Substitutions in a minibinder against a bacterial peptidyl-prolyl cis-trans isomerase

Target, a bacterial peptidyl-prolyl cis-trans isomerase: MSIVTTDSGLTYEDVTVGEGAEAVADKTVSVHYTGWLTDGQKFDSSKDRDDPFAFVLGGAMVIKGWDEGVQGMKVGGVRRLTIPQQLGYGARGAGGVIPSNATLVFEVELLDV

Starting minibinder, 79 residues: MSNDLLKQFVVLAEEYVKRMERDIKRGEIKYMYKRIYEIFKSLREEVVARAEEWGLEKEDVEKLVKYYNRLKELYEMIQ

Backbone model:
């Protein structure tokens, strides 16, 4: 068990440590993910759509908790992120799916760098 | 912003254009496309405004604008 809480308040745990390329800022990464609210309600999953999500890490294309939390993962790895609301969607939430001030839980699998 | 980063954004913009075109053809409208459009709208505004300041290659700035315009067109189709 190796749960890490960073200075920003992000908490993460490596469920599986990957063996491949490392995710670093300014690289395009491709992931599968599942996201839940803290009550266990799943609000999204790229696996349900069979549609991996690609983004520029550190490029502000995703919530801050992802830009911080995906860094340092290696391809083949799975990381569980617990993202406090200030690193997520904050007081505004997201389109009737994410409530105000929600803490989010993600499992992110790094597929490619 | 660097030219390497801009090139990566250009590649992603093109990829999302292709995904949206595919999904619209299938009749599959995904919530994420609003988010993607909004991200590239803001990105395009910043890149155009600061291209000279950041020393960005004109060709890549033009590609980003081109793909953004297509994303906007596709997004308007699914409203």
């Amino acid at each position: 068990m190796s749960i890490v809480t960073t200075d920003s308040g992000l908490t993460y745990e490596d469920v599986t440590v990957g063996e491949g390329a490392e995710a670093v800022a300014d690289k395009t990464v491709s992931v599968h993910y599942t996201g839940w609210l803290t009550d266990g309600q799943k609000f999204d999953s790229s696996k349900d759509r069979d549609d991996p999500f690609a983004f520029v890490l550190g490029g502000a294309m995703v919530i801050k908790g992802w830009d911080e939390g995906v860094q340092g993962m290696k391809v083949g790895g799975v990381r569980r992120l617990t993202i406090p609301q200030q690193l997520g969607y904050g007081a505004r939430g997201a389109g009737g799916v994410i409530p105000s001030n929600a803490t989010l839980v993600f499992e992110v699998e790094l597929l490619d760098v | 912003m660097s030219n390497d980063l801009l090139k990566q954004f250009v590649v992603l913009a093109e990829e999302y254009v292709k995904r949206m075109e595919r999904d619209i053809k299938r009749g599959e409208i995904k919530y994420m496309y609003k988010r993607i459009y909004e991200i590239f709208k803001s990105l395009r505004e910043e890149v155009v405004a600061r291209a000279e300041e950041w020393g960005l290659e004109k060709e890549d700035v033009e590609k980003l604008v081109k793909y953004y315009n297509r994303l906007k067109e596709l997004y308007e189709m699914i409203q």

The target site includes a strand carrying F53, A54, F55 and V56, followed by a largely nonpolar loop from G59 to I63, with charged residues such as D26 and D51 nearby. All structures and binding changes here come from computation, and none has been measured. Each round alters the current lead, the best design so far.

Round 1. Say we engineer L12M into the binder. Is the prediction a gain, a loss, or no real change in binding?

Result: A predicted loss. L12, in the binder's first helix, rests against target A54, F55 and M61. With methionine, the binder cannot be placed reliably, perhaps because a flexible chain fits this patch less well than branched leucine.

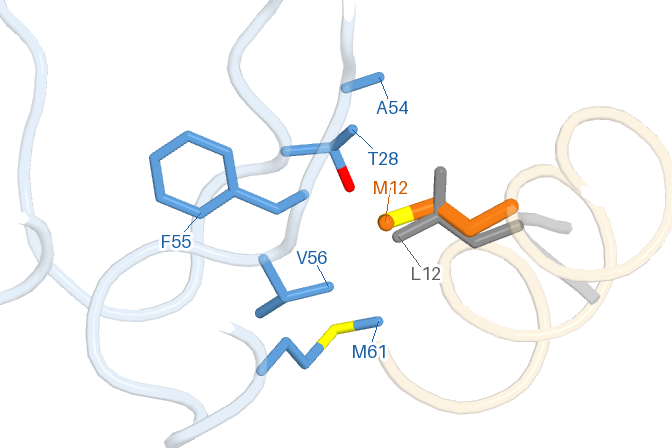
L12M near target A54, F55 and M61, with the old side chain gray, the new one orange and the target blue. These views use one predicted model apiece and draw its polar contacts as dashes; the text goes by what most predictions agree on, which may be fewer bonds.

Round 2. Is L5H with R22H a gain-of-affinity pair?

Result: No, it reduces predicted affinity. In the first helix, binder L5 touches target D26 and V56, while binder R22 has no consistent partner. The variant has no dependable bound structure, and neither histidine can be blamed individually.

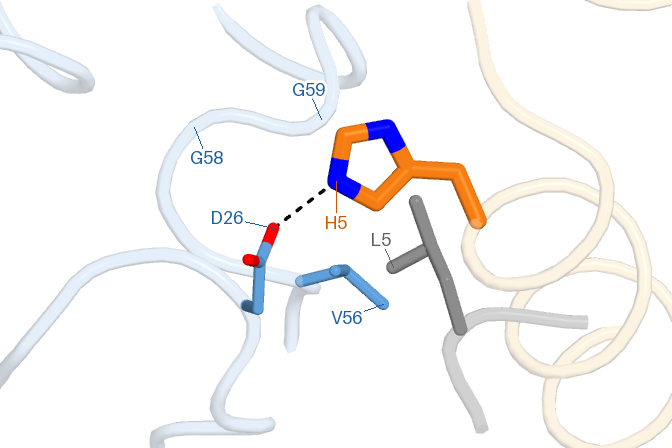
L5H beside target D26, V56, G58 and G59.

Round 3. Would I39T disrupt binding to the target?

Result: No, it greatly enhances predicted binding and is carried forward. In the binder's second helix, isoleucine touches only target M61. Threonine keeps that contact, adds target A60 and hydrogen-bonds to its backbone, suggesting that a small polar group suits this loop edge. Elsewhere, binder Y31 gains a hydrogen bond to target D44, while binder K30 loses its salt bridge to target D51.

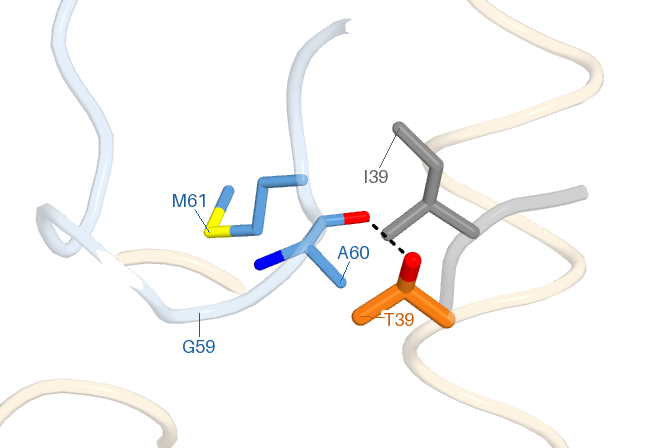
I39T beside target G59, A60 and M61.

Round 4. Say we introduce F40W. Gain, loss, or no real change?

Result: A large predicted loss. Either ring at this second-helix position meets target M61, but binder Y31 loses contact with target Y89 and I98. The bulkier tryptophan may shift how the helix sits.

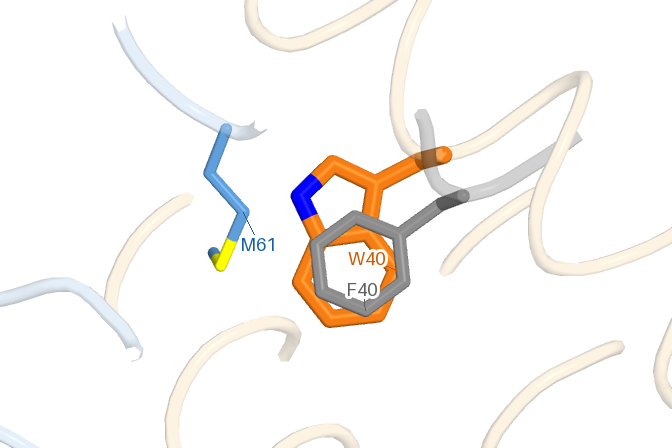
F40W beside target M61.

Round 5. Is L12F a gain-of-affinity substitution?

Result: No, computed affinity falls sharply. In the current lead, L12 nestles among target T28, A54, F55 and M61. Phenylalanine leaves the binder's placement uncertain, possibly because the ring is too large for that space.

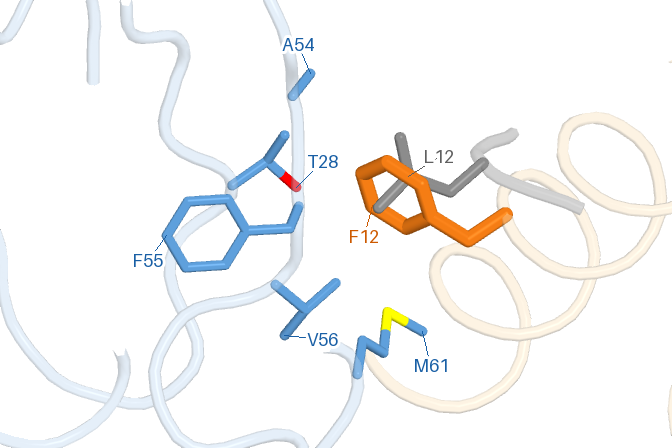
L12F among target T28, A54, F55 and M61.

Round 6. Would Y31F with R35M disrupt binding?

Result: Yes, modelled binding is severely disrupted. In the second helix, binder Y31 contacts target F43, D44, Y89, A94, V97 and I98 and hydrogen-bonds to D44. Phenylalanine, lacking the hydroxyl, retains only packing against D44. Binder R35 lies along target M61, V62 and I63, whereas methionine reaches only V62. Either substitution could contribute.

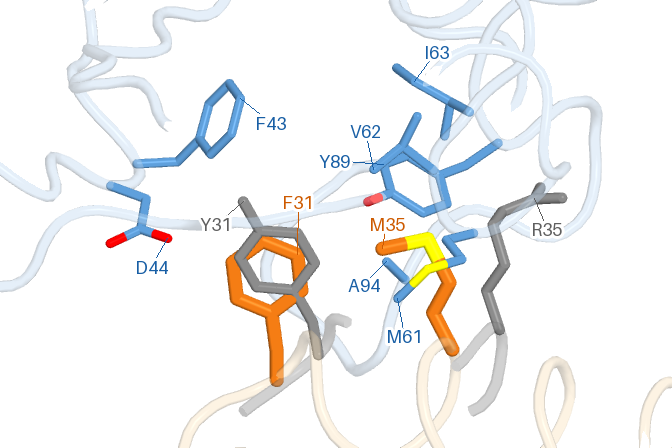
Y31F and R35M with target F43, D44, M61, V62, I63 and Y89.

Round 7. Say we combine R35F and T39L. Gain, loss, or no real change?

Result: A large predicted loss. Both original residues lean on the target loop around M61, and the variant finds no convincing position on the target. Leucine cannot make threonine's hydrogen bond to target A60, and phenylalanine may crowd the loop, but their effects cannot be separated.

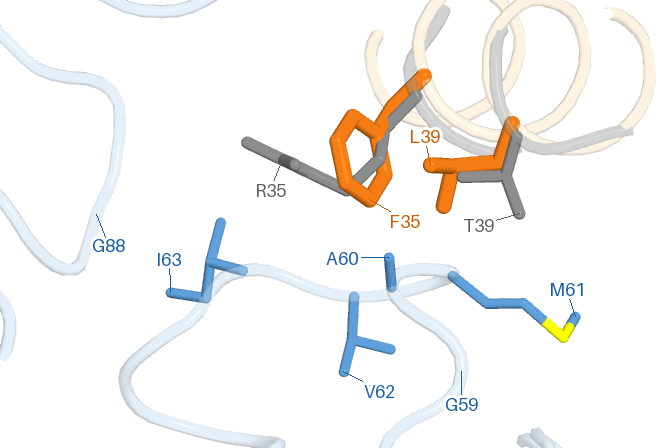
R35F and T39L, overlaid on the current lead's pose, near target A60, M61, V62 and I63.

Round 8. Is K30Q with K34E a gain-of-affinity pair?

Result: Yes, predicted affinity improves, and both join the current lead. Binder K30, in the loop between the first two helices, sits near target R49, and binder K34, in the second helix, near target R92. Glutamine removes the first pairing of positive charges, and glutamate turns the second into a salt bridge. Better charge matching probably helps, though neither substitution earns the credit alone.

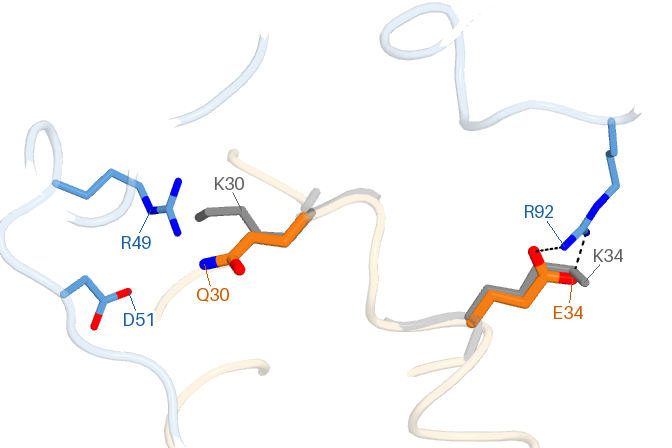
K30Q and K34E with target R49, D51 and R92.

Round 9. Would R35W disrupt binding?

Result: Yes, binding is predicted to weaken. Tryptophan keeps target V62 and I63, reaches Y89 and trades packing against M61 for a hydrogen bond to its backbone. Binder T39, however, loses its packing against target A60, so the large ring may unsettle the neighbouring fit.

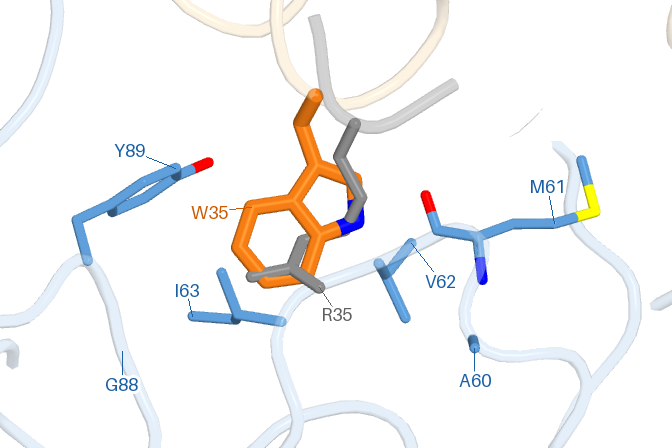
R35W near target A60, M61, V62, I63 and Y89.

Round 10. Say we build in L12I. Gain, loss, or no real change?

Result: A computed loss. Isoleucine retains target T28, A54 and M61 but gives up F55 and V56. It matches leucine in size and branches closer to the backbone, so shape appears to matter here.

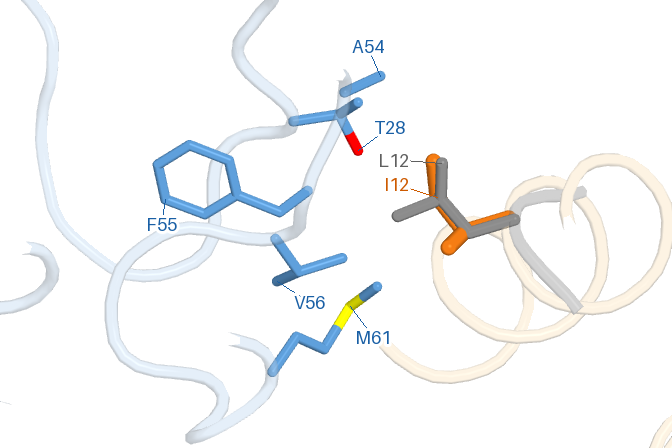
L12I among target T28, A54, F55, V56 and M61.

Round 11. Is T39Y a gain-of-affinity substitution?

Result: No, it lowers predicted affinity. Tyrosine spreads over target G59, A60 and M61, and the backbone hydrogen bond moves from A60 to G59. A hydroxyl alone seems insufficient, and threonine's compactness may be part of its advantage.

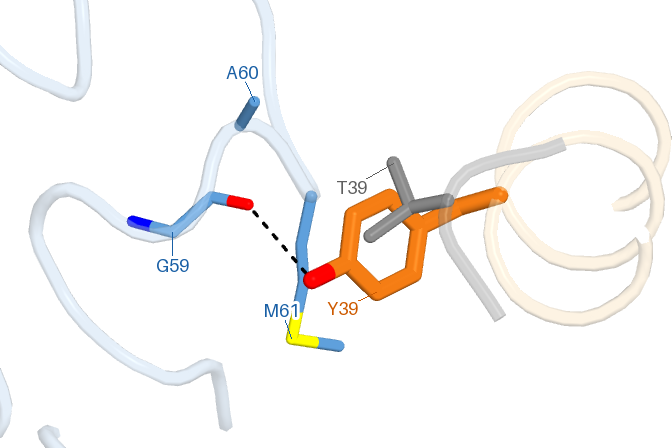
T39Y beside target G59, A60 and M61.

Round 12. Would E15I with Y31K disrupt binding?

Result: Yes, predicted binding is far weaker. Binder E15, in the first helix, only grazes target A54, while binder Y31 occupies a largely nonpolar pocket and bonds to target D44. Losing that ring is the likelier cause, but the substitutions come together and yield no trustworthy bound structure.

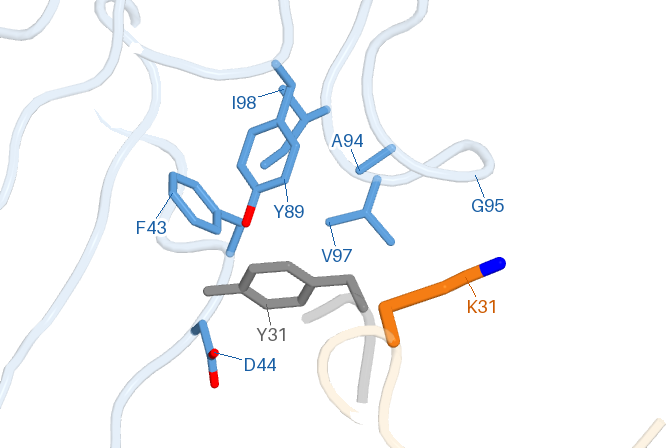
Y31K among target F43, D44, Y89, A94, V97 and I98.

Round 13. Say we engineer in E34D. Gain, loss, or no real change?

Result: No real change is predicted, and the current lead keeps E34. The shorter aspartate loses the salt bridge to target R92. That bridge therefore seems dispensable, and avoiding a positive charge here may matter more.

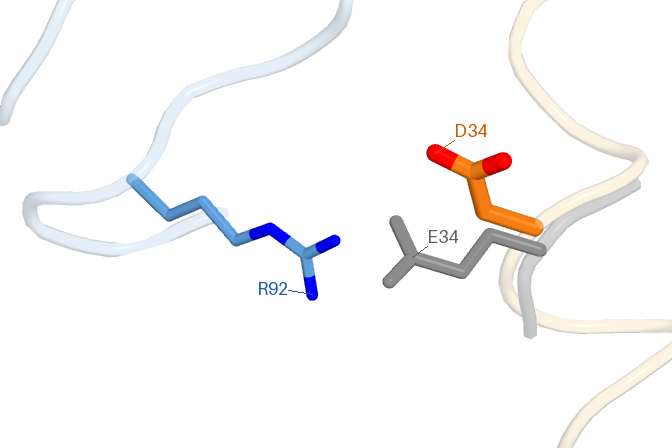
E34D near target R92.

Round 14. Is R35L a gain-of-affinity substitution?

Result: No, computed affinity is about the same, so R35 stays. Leucine covers target M61, V62 and I63 as arginine does, suggesting that this position works through nonpolar packing more than charge.

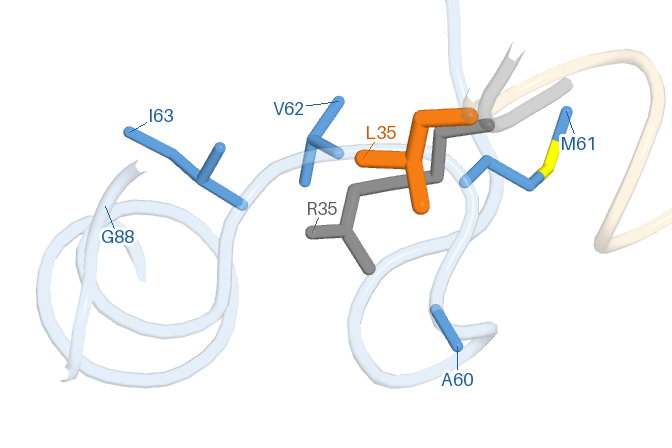
R35L along target M61, V62 and I63.

Round 15. Would F40W disrupt binding now that the current lead carries Q30 and E34?

Result: Yes, modelled binding weakens. Tryptophan still meets target M61, but packing is lost between binder R35 and target M61, binder I36 and target F53, and binder T39 and target A60. Again, the extra bulk seems to disturb other contacts along the helix.

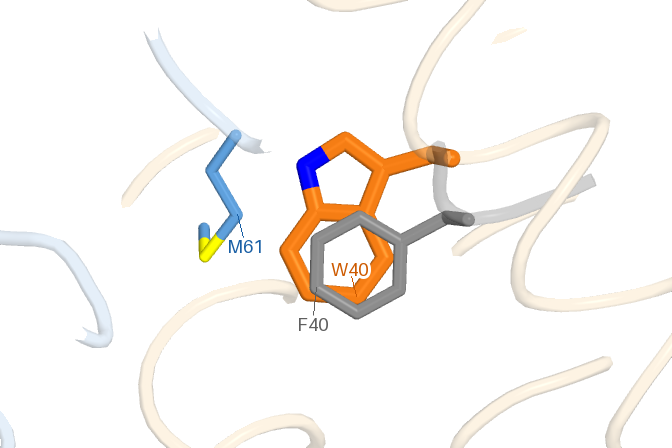
F40W next to target M61.

Round 16. Say we make Q30Y. Gain, loss, or no real change?

Result: A predicted loss. Glutamine just brushes target R49 and D51, whereas tyrosine lies against R49. These contacts do not explain the decline.

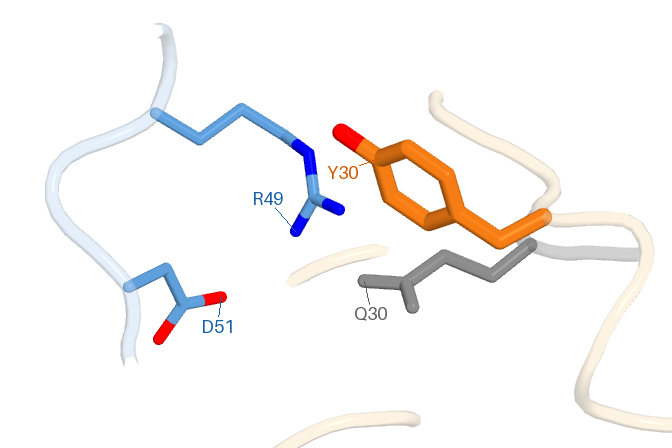
Q30Y near target R49 and D51.

Round 17. Is M32Y a gain-of-affinity substitution?

Result: Yes, predicted affinity improves, and Y32 is kept. Both side chains contact target F53 from the second helix, but an aromatic ring may fit it better. Nearby shifts could also contribute: binder Q30 settles against target R49, binder Y31 reaches target V97, and binder I36 moves from target F53 to M61.

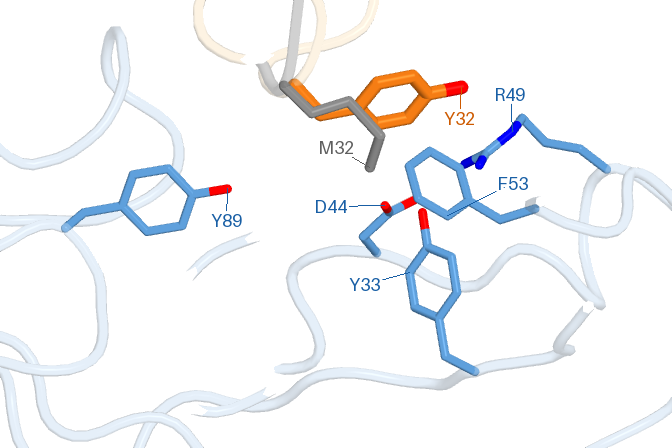
M32Y near target Y33, D44, R49, F53 and Y89.

The best design overall carries K30Q, M32Y, K34E and I39T, and is predicted to bind far better than the starting design.

Its sequence: MSNDLLKQFVVLAEEYVKRMERDIKRGEIQYYYERIYETFKSLREEVVARAEEWGLEKEDVEKLVKYYNRLKELYEMIQ

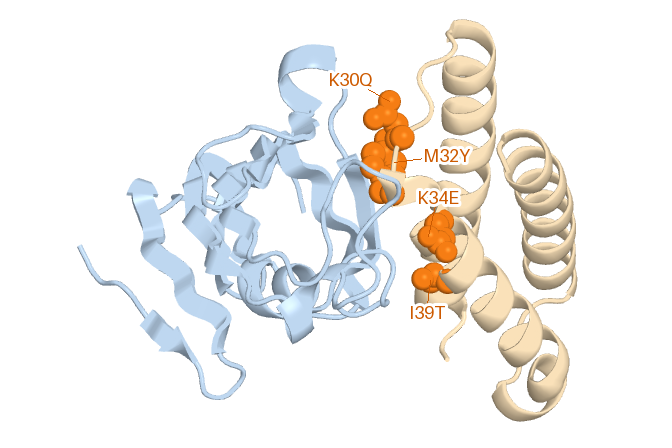
The final complex, with the target pale blue, the binder pale orange and side chains that differ from the start as orange spheres.

The predictions favor a binder that gathers nonpolar side chains around target M61 and the preceding strand. On the binder's first helix, position 12 prefers leucine to methionine, isoleucine or phenylalanine. Polar contacts flank it, from binder Q8 to target T28, binder Y16 to the target A54 backbone, and binder R19 and R22 to target D51, though their individual value is untested.

On the binder's second helix, the predictions favor compact threonine at 39 to bond with the target A60 backbone, tyrosine at 32 against target F53, and phenylalanine at 40. Position 35 accepts arginine or leucine along target M61, V62 and I63. Tyrosine at 31 looks worth keeping in the pocket by target D44, although it is only ever replaced alongside another substitution. Glutamine at 30 with an acidic residue at 34 suits target R49 and R92.

Expected binding is weaker with a pair of lysines facing those arginines, with tryptophan at binder position 35 or 40, and with tyrosine at 30 or 39, even where the larger side chain touches more of the target.